# Fitting an antibody to a greasy loop among charged side chains

An exposed phenylalanine invites burial, but covering it is harder when it sits in a glycine-rich loop with acids and arginines nearby. A binder has to supply a nonpolar socket, meet bare backbone and accommodate both kinds of charge. That is the problem posed by this site on a bacterial Big-1 domain-containing protein, and the binder here is an antibody Fv. Every structure and outcome below is a computed prediction, and none comes from an experiment.

Target sequence: MVTVKVVWRDTGKPVKGSRVAIGFDGFTRGVTDSEYTDEDGEAHFDAEPGTGEVYVDGSTKHRGRISGRIVVYI

Starting antibody: VH: EVQLQQSGVELVRAGSSVKMSCKASGYTVTDFPMNWVKQRPGQGLEWIGYNDPAEDDITYNEKFKGKTTLTVDKSSNTAYMQLRSLTSEDSAVYFCARVPGDRGYDGFKYWGQGTTLTVSS VL: DIQMTQIPSSLSASLGDRVSISCRASQDIVNTLNWYQQKPDGTIKLLIYFANRLSSGVPSRFSGSGSGTDYSLTISNLEQEDIATYFCQQARRIRFTFGGGTKLEIK

This is the structural model for those sequences.
Amino acid sequence: MVTVKVVWRDTGKPVKGSRVAIGFDGFTRGVTDSEYTDEDGEAHFDAEPGTGEVYVDGSTKHRGRISGRIVVYI
Amino acid sequence: EVQLQQSGVELVRAGSSVKMSCKASGYTVTDFPMNWVKQRPGQGLEWIGYNDPAEDDITYNEKFKGKTTLTVDKSSNTAYMQLRSLTSEDSAVYFCARVPGDRGYDGFKYWGQGTTLTVSS
Amino acid sequence: DIQMTQIPSSLSASLGDRVSISCRASQDIVNTLNWYQQKPDGTIKLLIYFANRLSSGVPSRFSGSGSGTDYSLTISNLEQEDIATYFCQQARRIRFTFGGGTKLEIK
């Protein structure tokens, strides 16, 4: 289980409705389905930990270890 | 600089086999998956499969399973594709190709020049 | 399998024009969409990867856009060297699949 929380950089408040996807390293592992952030700014993925990138509305917002809970700012 | 140099034109008989090569330079061939792509004259591109020596993983497009054998030779830094039981449907240009990193979705940045295969009856 | 529908199959335009090529996937491919250029001599070059990222060494007059199932390649200020066939490719799932191609001619 991986959770991505999206917050506004200037206010720290959660961002609802952002489209989030995770692109994992590894030739065949690929990219998750898109998930939209909820009222708490969170998107949840049934994915095993790994390394890769987090995309929010098509832009890369995180690169590195992907496990547990990740907070990204827009 | 990464380069992929493919073997030359092949004219072969139906029913026979052919083995074509893709020599890598600028990197060690076993460090990245080598992909292969078919292009029939006037038609689109069709992915055949890959050999990933680092992961001991050879995966074929189902359409080419049984037709195709992918191998790699570390000492010559060369990847190979063998096609068996050739028919006129196998007449095409064949490319080797590689993604730039370790993500399969990053696109094939490096391409060989292609090997033209003509199968005669 | 994910089918890729590419339109138009051929395109004729003038130098300096702006043209667009459309690529539709049969299911969401989450921006895992690449564009290739095949020159008349048969050589193939990656133009765009991950829907909108420009491959190194590619002129900025090439751009990609789209999301979900609908993607496009735009070529601004067409030049003689842009005579080629263009292919889209999905990389969401193996088997990787390509669009049928768009042959671009300059009048």
């Amino acid at each position: 289980m991986v959770t991505v929380k999206v917050v506004w950089r200037d206010t720290g408040k959660p961002v609802k409705g952002s489209r989030v996807a995770i692109g994992f390293d590894g030739f065949t592992r690929g990219v998750t389905d898109s998930e939209y952030t909820d009222e708490d700014g969170e998107a949840h993925f049934d994915a095993e930990p790994g390394t890769g990138e987090v995309y929010v509305d098509g832009s890369t917002k995180h690169r590195g270890r992907i496990s547990g809970r990740i907070v990204v700012y827009i | 600089e990464v380069q992929l140099q493919q073997s030359g034109v092949e004219l072969v008989r139906a029913g026979s086999s052919v083995k074509m090569s893709c020599k890598a330079s600028g990197y060690t061939v076993t460090d990245f998956p080598m992909n292969w792509v078919k292009q029939r004259p006037g038609q689109g591109l069709e992915w055949i499969g890959y050999n990933d020596p680092a992961e001991d993983d050879i995966t074929y497009n189902e359409k080419f399973k049984g037709k195709t054998t992918l191998t790699v030779d570390k000492s010559s830094n060369t990847a190979y594709m063998q096609l068996r039981s050739l028919t006129s449907e196998d007449s095409a240009v064949y490319f080797c190709a590689r993604v730039p990193g370790d993500r399969g979705y990053d696109g094939f940045k490096y391409w060989g020049q292609g090997t033209t295969l003509t199968v005669s009856s | 399998d994910i089918q890729m529908t590419q339109i138009p199959s051929s395109l004729s335009a003038s130098l300096g024009d702006r043209v667009s090529i459309s690529c539709r996937a049969s299911q969401d491919i989450v921006n895992t969409l690449n564009w290739y250029q095949q020159k008349p001599d048969g050589t193939i070059k990656l133009l765009i990867y991950f829907a909108n990222r420009l491959s190194s060494g590619v002129p900025s007059r090439f751009s990609g856009s789209g999301s979900g199932t609908d993607y496009s390649l735009t070529i601004s200020n067409l030049e003689q060297e842009d005579i080629a066939t263009y292919f889209c490719q999905q990389a969401r799932r193996i088997r990787f699949t390509f669009g049928g191609g768009t042959k671009l001619e300059i009048k």

Residues are numbered sequentially along each chain, without an antibody numbering scheme. At the start, heavy-chain Pro33, Tyr50 and Val99 and light-chain Phe96 surround the target's Phe27. CDR-H3 runs along the loop that carries it, while the light chain covers target Val31 and reaches the strand bearing Tyr55. Each variant is built on, and compared with, the best design so far, called the baseline.

## CDR-L1 and the target's Arg19

The first mutation is light-chain N31D, at an asparagine that only grazes target Arg19. Predicted affinity increases, and the variant becomes the baseline. Asp31 forms a salt bridge with Arg19, while light-chain Arg53 trades its salt bridge with target Glu53 for a hydrogen bond to the backbone of target Gly58. Aspartate has nearly the shape of asparagine, so the benefit probably comes from placing a negative charge beside the arginine.

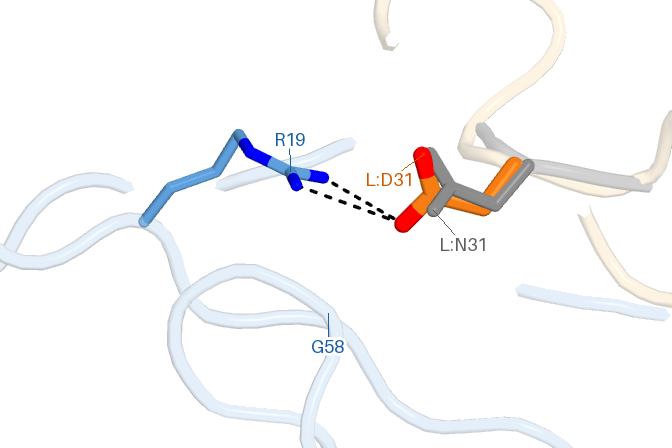
Light-chain N31D near target Arg19 and Gly58, with the old side chain in gray, the new one in orange and target residues in blue. These views use one predicted model apiece and draw its polar contacts as dashes; the text counts only contacts that most of the models share.

Light-chain D31G removes the side chain that pairs with Arg19. The modelled interface deteriorates sharply, and Asp31 stays. Glycine makes no lasting contact with the target, and light-chain Arg53 swings back from Gly58 to Glu53. Losing the salt bridge is the likely cost, perhaps compounded by a more flexible loop.

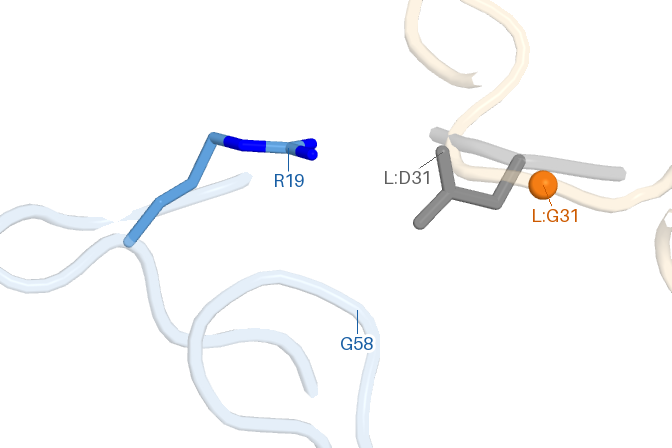
Light-chain D31G, shown with target Arg19 and Gly58.

Light-chain D31H puts an imidazole in place of the same salt-bridging carboxylate. This variant is expected to be a much weaker binder and is dropped. His31 rests against target Gly58, and two hydrogen bonds to the target backbone disappear: light-chain Arg53 to Gly58 and heavy-chain Tyr105 to Phe24. Filling the space is apparently no substitute for the charge.

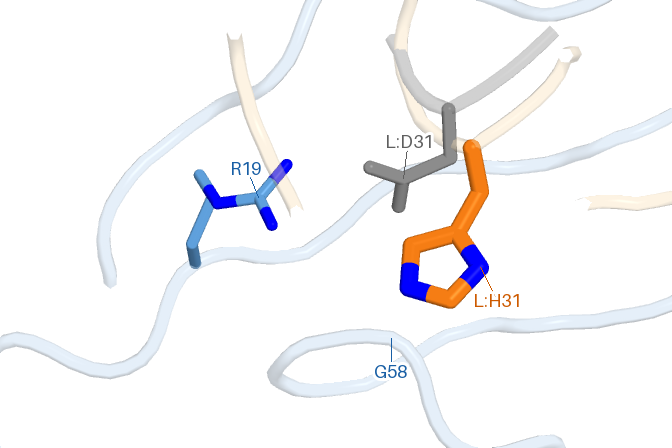
Light-chain D31H, shown with target Arg19 and Gly58.

## Around Phe27 and Val31

Heavy-chain N35Q and Y105L come together. Asn35 lies at the fringe of target Phe27, while Tyr105 lies against Gly23, Gly30 and Val31 and hydrogen-bonds to the backbone of Gly23 and Phe24. The pair is computed to be unfavorable and is not kept. Gln35 now packs against Phe27, but Leu105 retains only the Gly30 contact. A flat ring plausibly covers glycines better than a branched side chain does, though the two mutations cannot be judged separately.

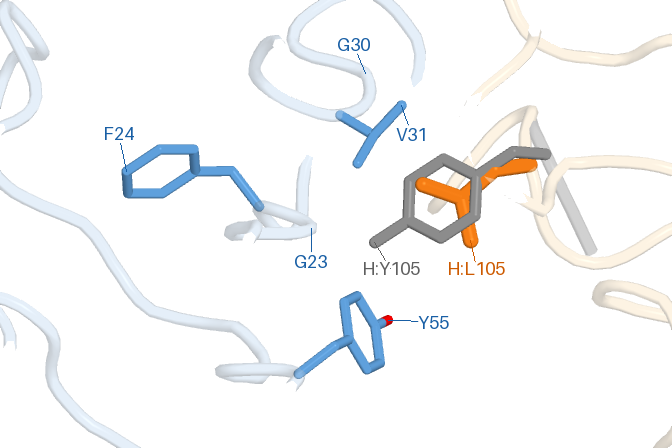
Heavy-chain Y105L, shown with target Gly23, Phe24, Gly30, Val31 and Tyr55.

Light-chain D31N and T32D shift the negative charge one place along, changing both the partner of Arg19 and a threonine that touches target Val31. By the model, this variant is far less likely to bind, and the baseline stands. No reliable binding pose emerges, so there are no new contacts to read. Asn31 has already fared worse than aspartate, and a carboxylate against a valine may add a desolvation penalty.

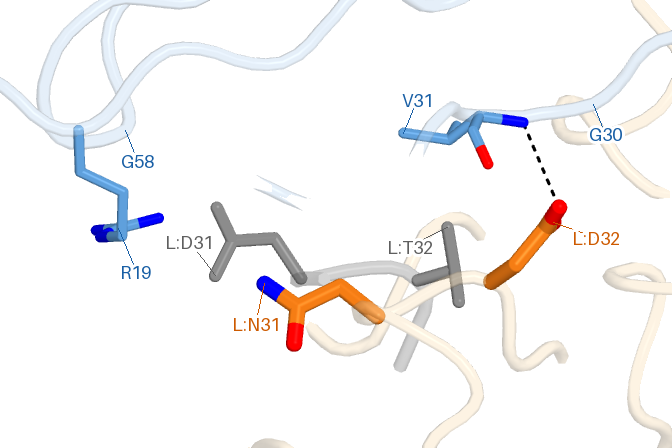
Light-chain D31N and T32D, shown with target Arg19, Gly30, Val31 and Gly58.

Heavy-chain V99F and G104R enlarge two neighbors of target Phe27. Val99 contacts its side chain, and Gly104 shares a backbone hydrogen bond with it. Predicted affinity decreases, so neither is carried forward. Both new residues pack against Phe27, and Arg104 hydrogen-bonds to its backbone, but heavy-chain Tyr50 loses target Thr28 and light-chain Arg53 loses Gly58. The added bulk may shift the fit, with either mutation responsible.

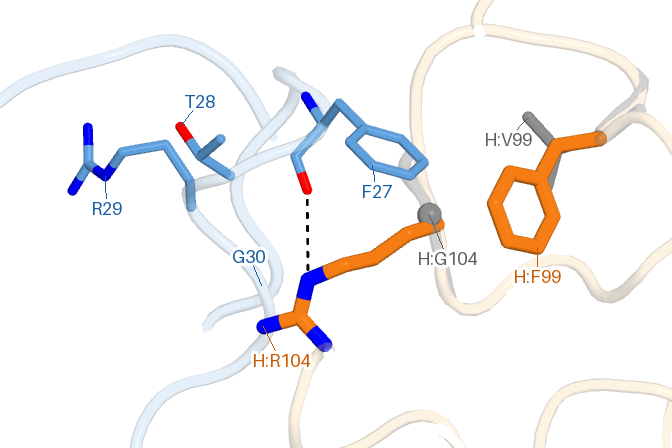
Heavy-chain V99F and G104R, shown with target Phe27, Thr28, Arg29 and Gly30.

The next variant pairs heavy-chain Y50W, at a residue touching target Phe27 and Thr28, with light-chain F50W, at one touching Tyr55. The modelled interface deteriorates badly, and both original rings stay. Heavy-chain Trp50 keeps Thr28 but lets go of Phe27, while light-chain Trp50 spans Val31 and Tyr55. Other heavy-chain residues pick up contacts, yet light-chain Arg53 again loses Gly58. One or both indoles may be too large for the existing fit.

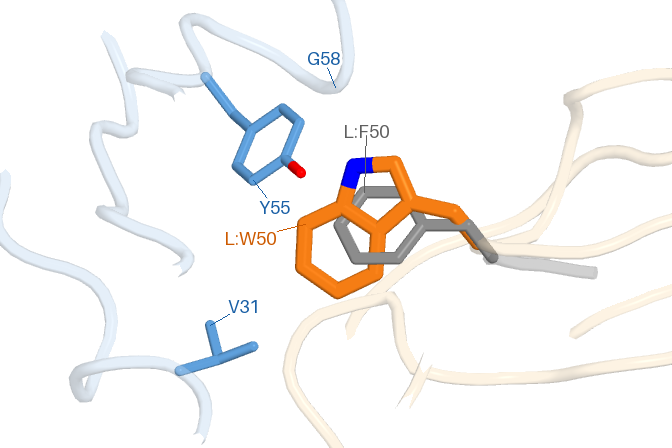
Light-chain F50W, shown with target Val31, Tyr55 and Gly58.

Heavy-chain G104F adds a ring to the glycine whose backbone bonds with target Phe27. Predicted affinity is essentially unchanged, and the baseline keeps its glycine. Phe104 lies against Phe27, Thr28 and Gly30, but the backbone bond is gone, as are the heavy-chain contacts from Tyr50 to Thr28 and Val99 to Phe27. There is room for a side chain here, although this one seems to displace about as much as it adds.

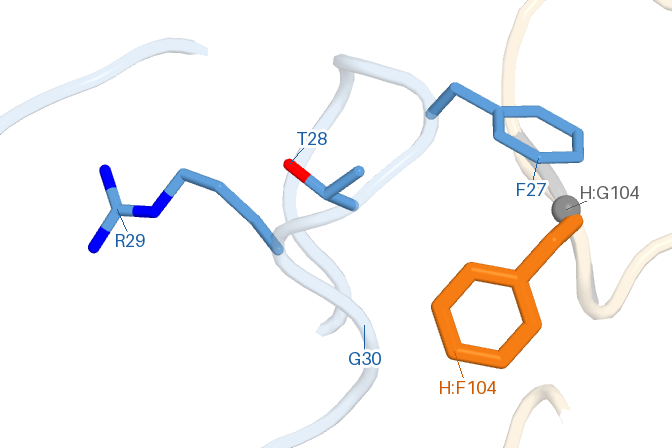
Heavy-chain G104F, shown with target Phe27, Thr28, Arg29 and Gly30.

Heavy-chain D102H is combined with light-chain T32V. Asp102 sits near the like-charged target Asp25 and makes backbone hydrogen bonds with Gly26 and Phe27, while Thr32 touches Val31. The result is expected to be a weaker binder and is set aside. His102 removes the charge clash but keeps only the Phe27 bond. Val32 still meets Val31, and light-chain Arg93 gains a salt bridge with target Asp33. These contacts do not clearly explain the decline.

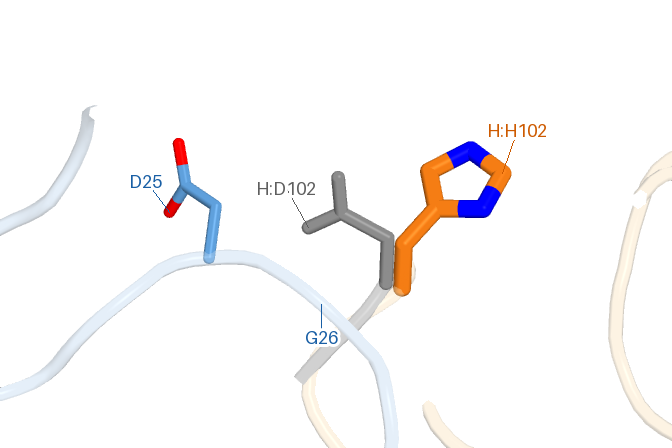
Heavy-chain D102H, shown with target Asp25 and Gly26.

Light-chain V30L lengthens a side chain that rests on target Val31, and the accompanying D31N neutralizes the partner of Arg19. The combination is computed to be strongly unfavorable and is discarded. The model cannot place the antibody with any confidence. The missing carboxylate probably accounts for part of this, and leucine's own effect remains unknown.

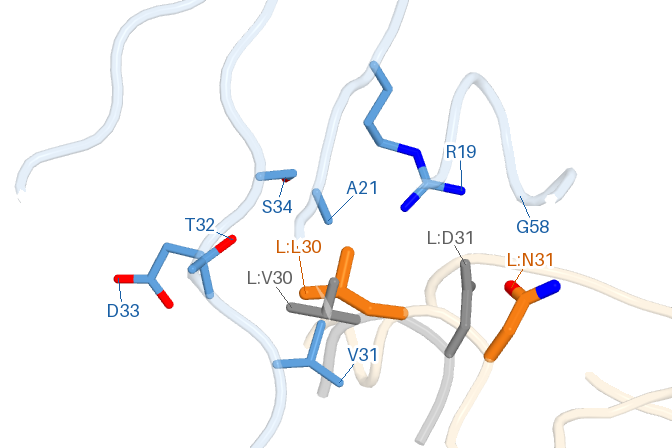
Light-chain V30L and D31N, shown with target Arg19, Ala21, Val31, Thr32, Asp33, Ser34 and Gly58.

Heavy-chain Y105W arrives with light-chain R93N. Tyr105 covers target Gly23, Gly30 and Val31 and bonds to nearby backbone, whereas Arg93 has no persistent target contact. The modelled interface improves, and both mutations enter the baseline. Trp105 packs against Gly23, Phe24, Gly30 and Val31 without the tyrosine's hydrogen bonds, and Asn93 stays clear of the target.

The surroundings adjust too. Light-chain Ile94 settles onto target Phe27 and Thr28, while on the heavy chain Tyr50 leaves Thr28, Arg103 stops packing against Asp25 and Gly104 loses its bond to Phe27. A broader ring on a glycine-rich surface is an appealing explanation, but R93N could equally act by reshaping CDR-L3.

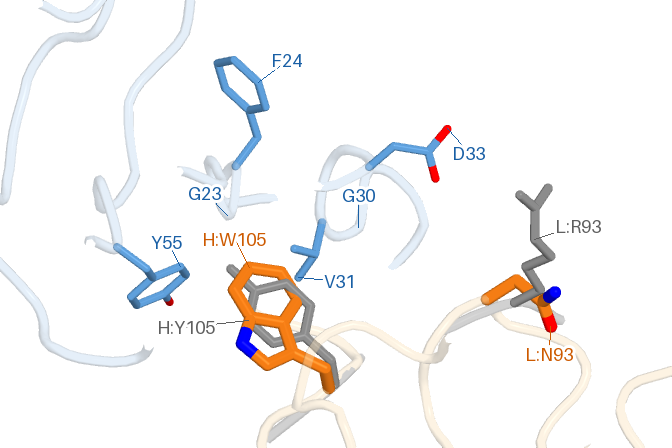
Heavy-chain Y105W and light-chain R93N, shown with target Gly23, Phe24, Gly30, Val31, Asp33 and Tyr55.

## The light chain's nonpolar contacts

Light-chain V30H changes the valine that lies against target Val31. The model finds this variant much less likely to bind, so Val30 remains. His30 instead packs against and hydrogen-bonds with target Asp33 and Ser34, and light-chain Ile94 slips off Phe27. Hydrogen bonds to exposed polar groups compete with water, and they probably cannot repay the lost nonpolar packing.

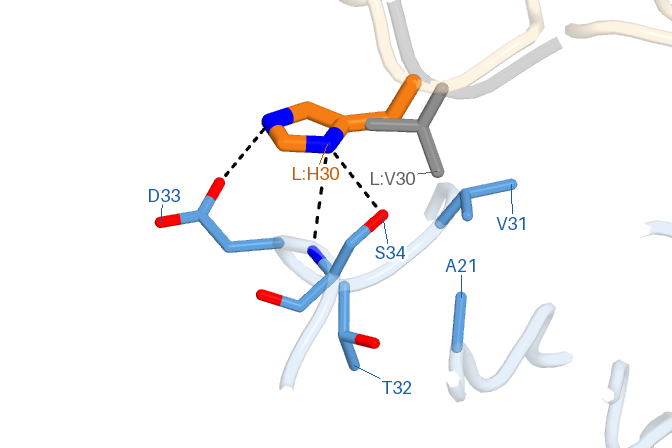
Light-chain V30H, shown with target Ala21, Val31, Thr32, Asp33 and Ser34.

Light-chain F50L replaces the ring that meets target Tyr55 with an aliphatic side chain. Predicted affinity decreases steeply, and the phenylalanine is kept. Leu50 still touches Tyr55, so the contacts alone do not account for the drop. The shape of the phenyl ring may be what matters, which would also fit the poor result of the pair containing tryptophan here.

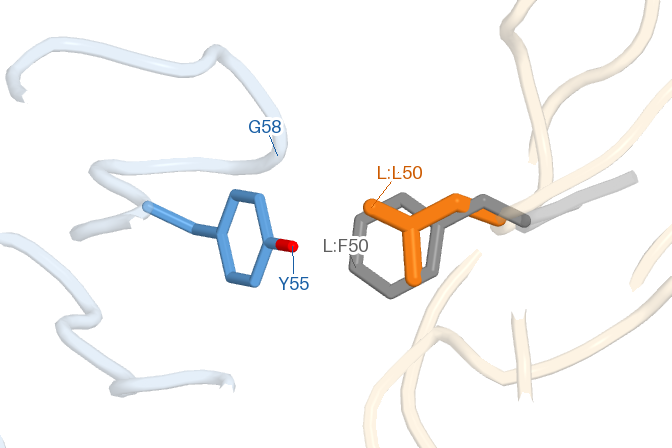
Light-chain F50L, shown with target Tyr55 and Gly58.

Heavy-chain D102R reverses a charge that sits against target Asp25, on a residue whose backbone bonds to Gly26 and Phe27. It comes with light-chain F50L, at the Tyr55 contact. This pair is expected to be a far weaker binder and is not adopted. The model yields no trustworthy pose. Since F50L is already very costly alone, the result says little about arginine at heavy-chain 102.

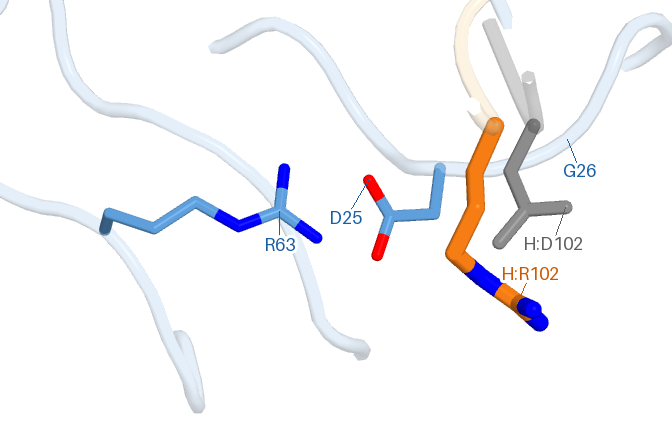
Heavy-chain D102R, shown with target Asp25, Gly26 and Arg63.

Light-chain I94G strips away the side chain lying on target Phe27 and Thr28. The change is computed to be unfavorable, and Ile94 stays. Glycine scarcely reaches either residue. Heavy-chain Tyr50 regains Thr28 and heavy-chain Trp105 finds a hydrogen bond to target Tyr55, but these apparently do not make up for thinner cover around Phe27.

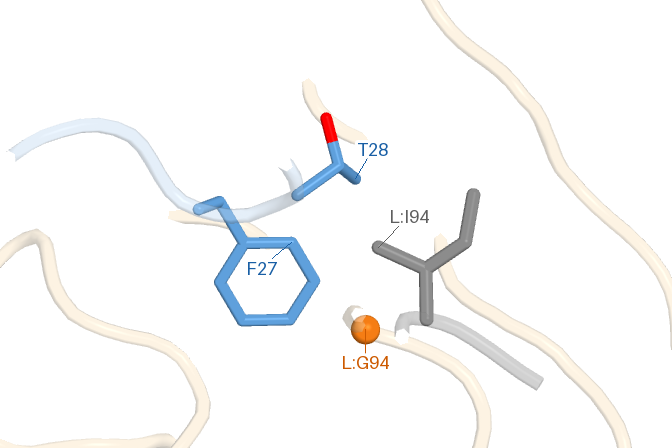
Light-chain I94G, shown with target Phe27 and Thr28.

## CDR-H3 along the target's loop

Heavy-chain D102Y removes the carboxylate beside target Asp25, at the residue that bonds to the backbone of Gly26 and Phe27. The modelled interface is about as good as before, and the baseline is retained. Tyr102 preserves both backbone bonds and ends the charge clash, while light-chain Ile94 loses Phe27. Either the repulsion is mild or its relief is offset by that loss.

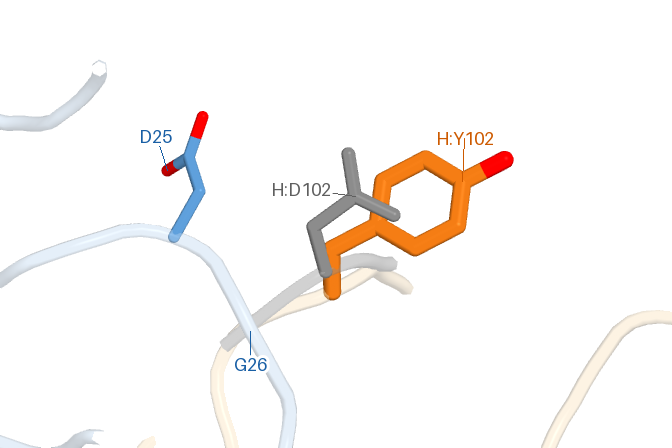
Heavy-chain D102Y, shown with target Asp25 and Gly26.

Heavy-chain G104P alters a glycine that, in the current baseline, only brushes target Gly26 and Phe27. Predicted affinity increases, and the proline joins the baseline. Pro104 packs against Phe27. Heavy-chain Arg103 gains a salt bridge with target Asp25, heavy-chain Trp105 bonds to Tyr55 while leaving Phe24, and light-chain Arg92 packs against Val31. Heavy-chain Asp102 gives up its backbone-to-backbone bond with Gly26.

Proline probably stiffens CDR-H3 while adding a compact nonpolar surface, without the reach of phenylalanine or arginine. It has no backbone NH to donate, but Gly104 had already lost its hydrogen bond to Phe27, so that may cost little in this setting.

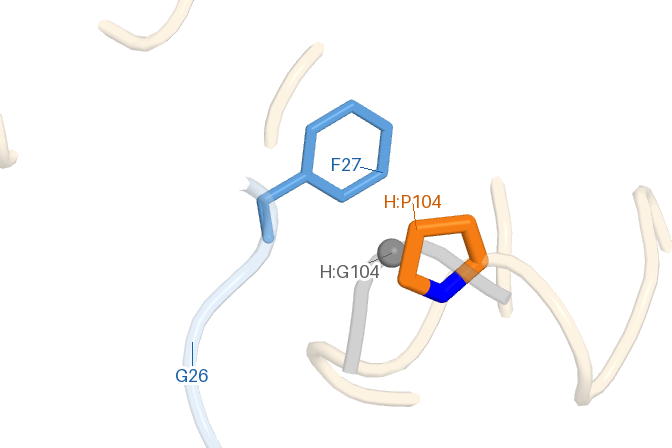
Heavy-chain G104P, shown with target Gly26 and Phe27.

## What the target wants

The best design carries heavy-chain G104P and Y105W and light-chain N31D and R93N. It is expected to be a far stronger binder than the starting antibody, and its interface is modelled with confidence.

Final antibody: VH: EVQLQQSGVELVRAGSSVKMSCKASGYTVTDFPMNWVKQRPGQGLEWIGYNDPAEDDITYNEKFKGKTTLTVDKSSNTAYMQLRSLTSEDSAVYFCARVPGDRPWDGFKYWGQGTTLTVSS VL: DIQMTQIPSSLSASLGDRVSISCRASQDIVDTLNWYQQKPDGTIKLLIYFANRLSSGVPSRFSGSGSGTDYSLTISNLEQEDIATYFCQQARNIRFTFGGGTKLEIK

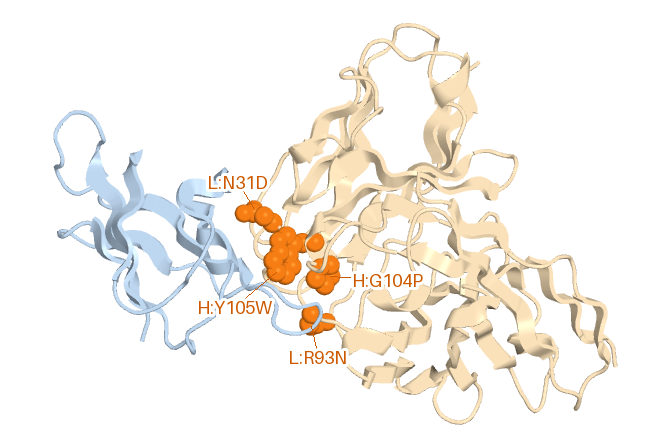
The whole final complex, with the target in pale blue, the antibody in pale orange and the side chains that differ from the start as orange spheres.

The predictions favor a snug nonpolar socket for target Phe27, lined by heavy-chain Pro33, Tyr50, Val99 and Pro104 and light-chain Phe96. Light-chain 94 also does better as isoleucine than as glycine. Over target Gly23 and Gly30, they point to a broad aromatic at heavy-chain 105, although tryptophan was never tried alone. Heavy-chain 102 appears to contribute mainly through its backbone and accepts aspartate or tyrosine.

On the light chain, they favor an aspartate at 31 facing target Arg19, a small nonpolar residue at 30 against Val31, and phenylalanine at 50 against Tyr55. Around the rim, the best design pairs heavy-chain Arg103 with target Asp25 and Glu53, and light-chain Arg92 with Asp33, though neither arginine was varied.

The predictions argue against removing the carboxylate opposite Arg19, replacing the ring at Tyr55 with leucine, or trading the Val31 packing for polar contacts at the edge. Large side chains added around Phe27 bring no predicted gain either, and each such variant displaces contacts that were already there.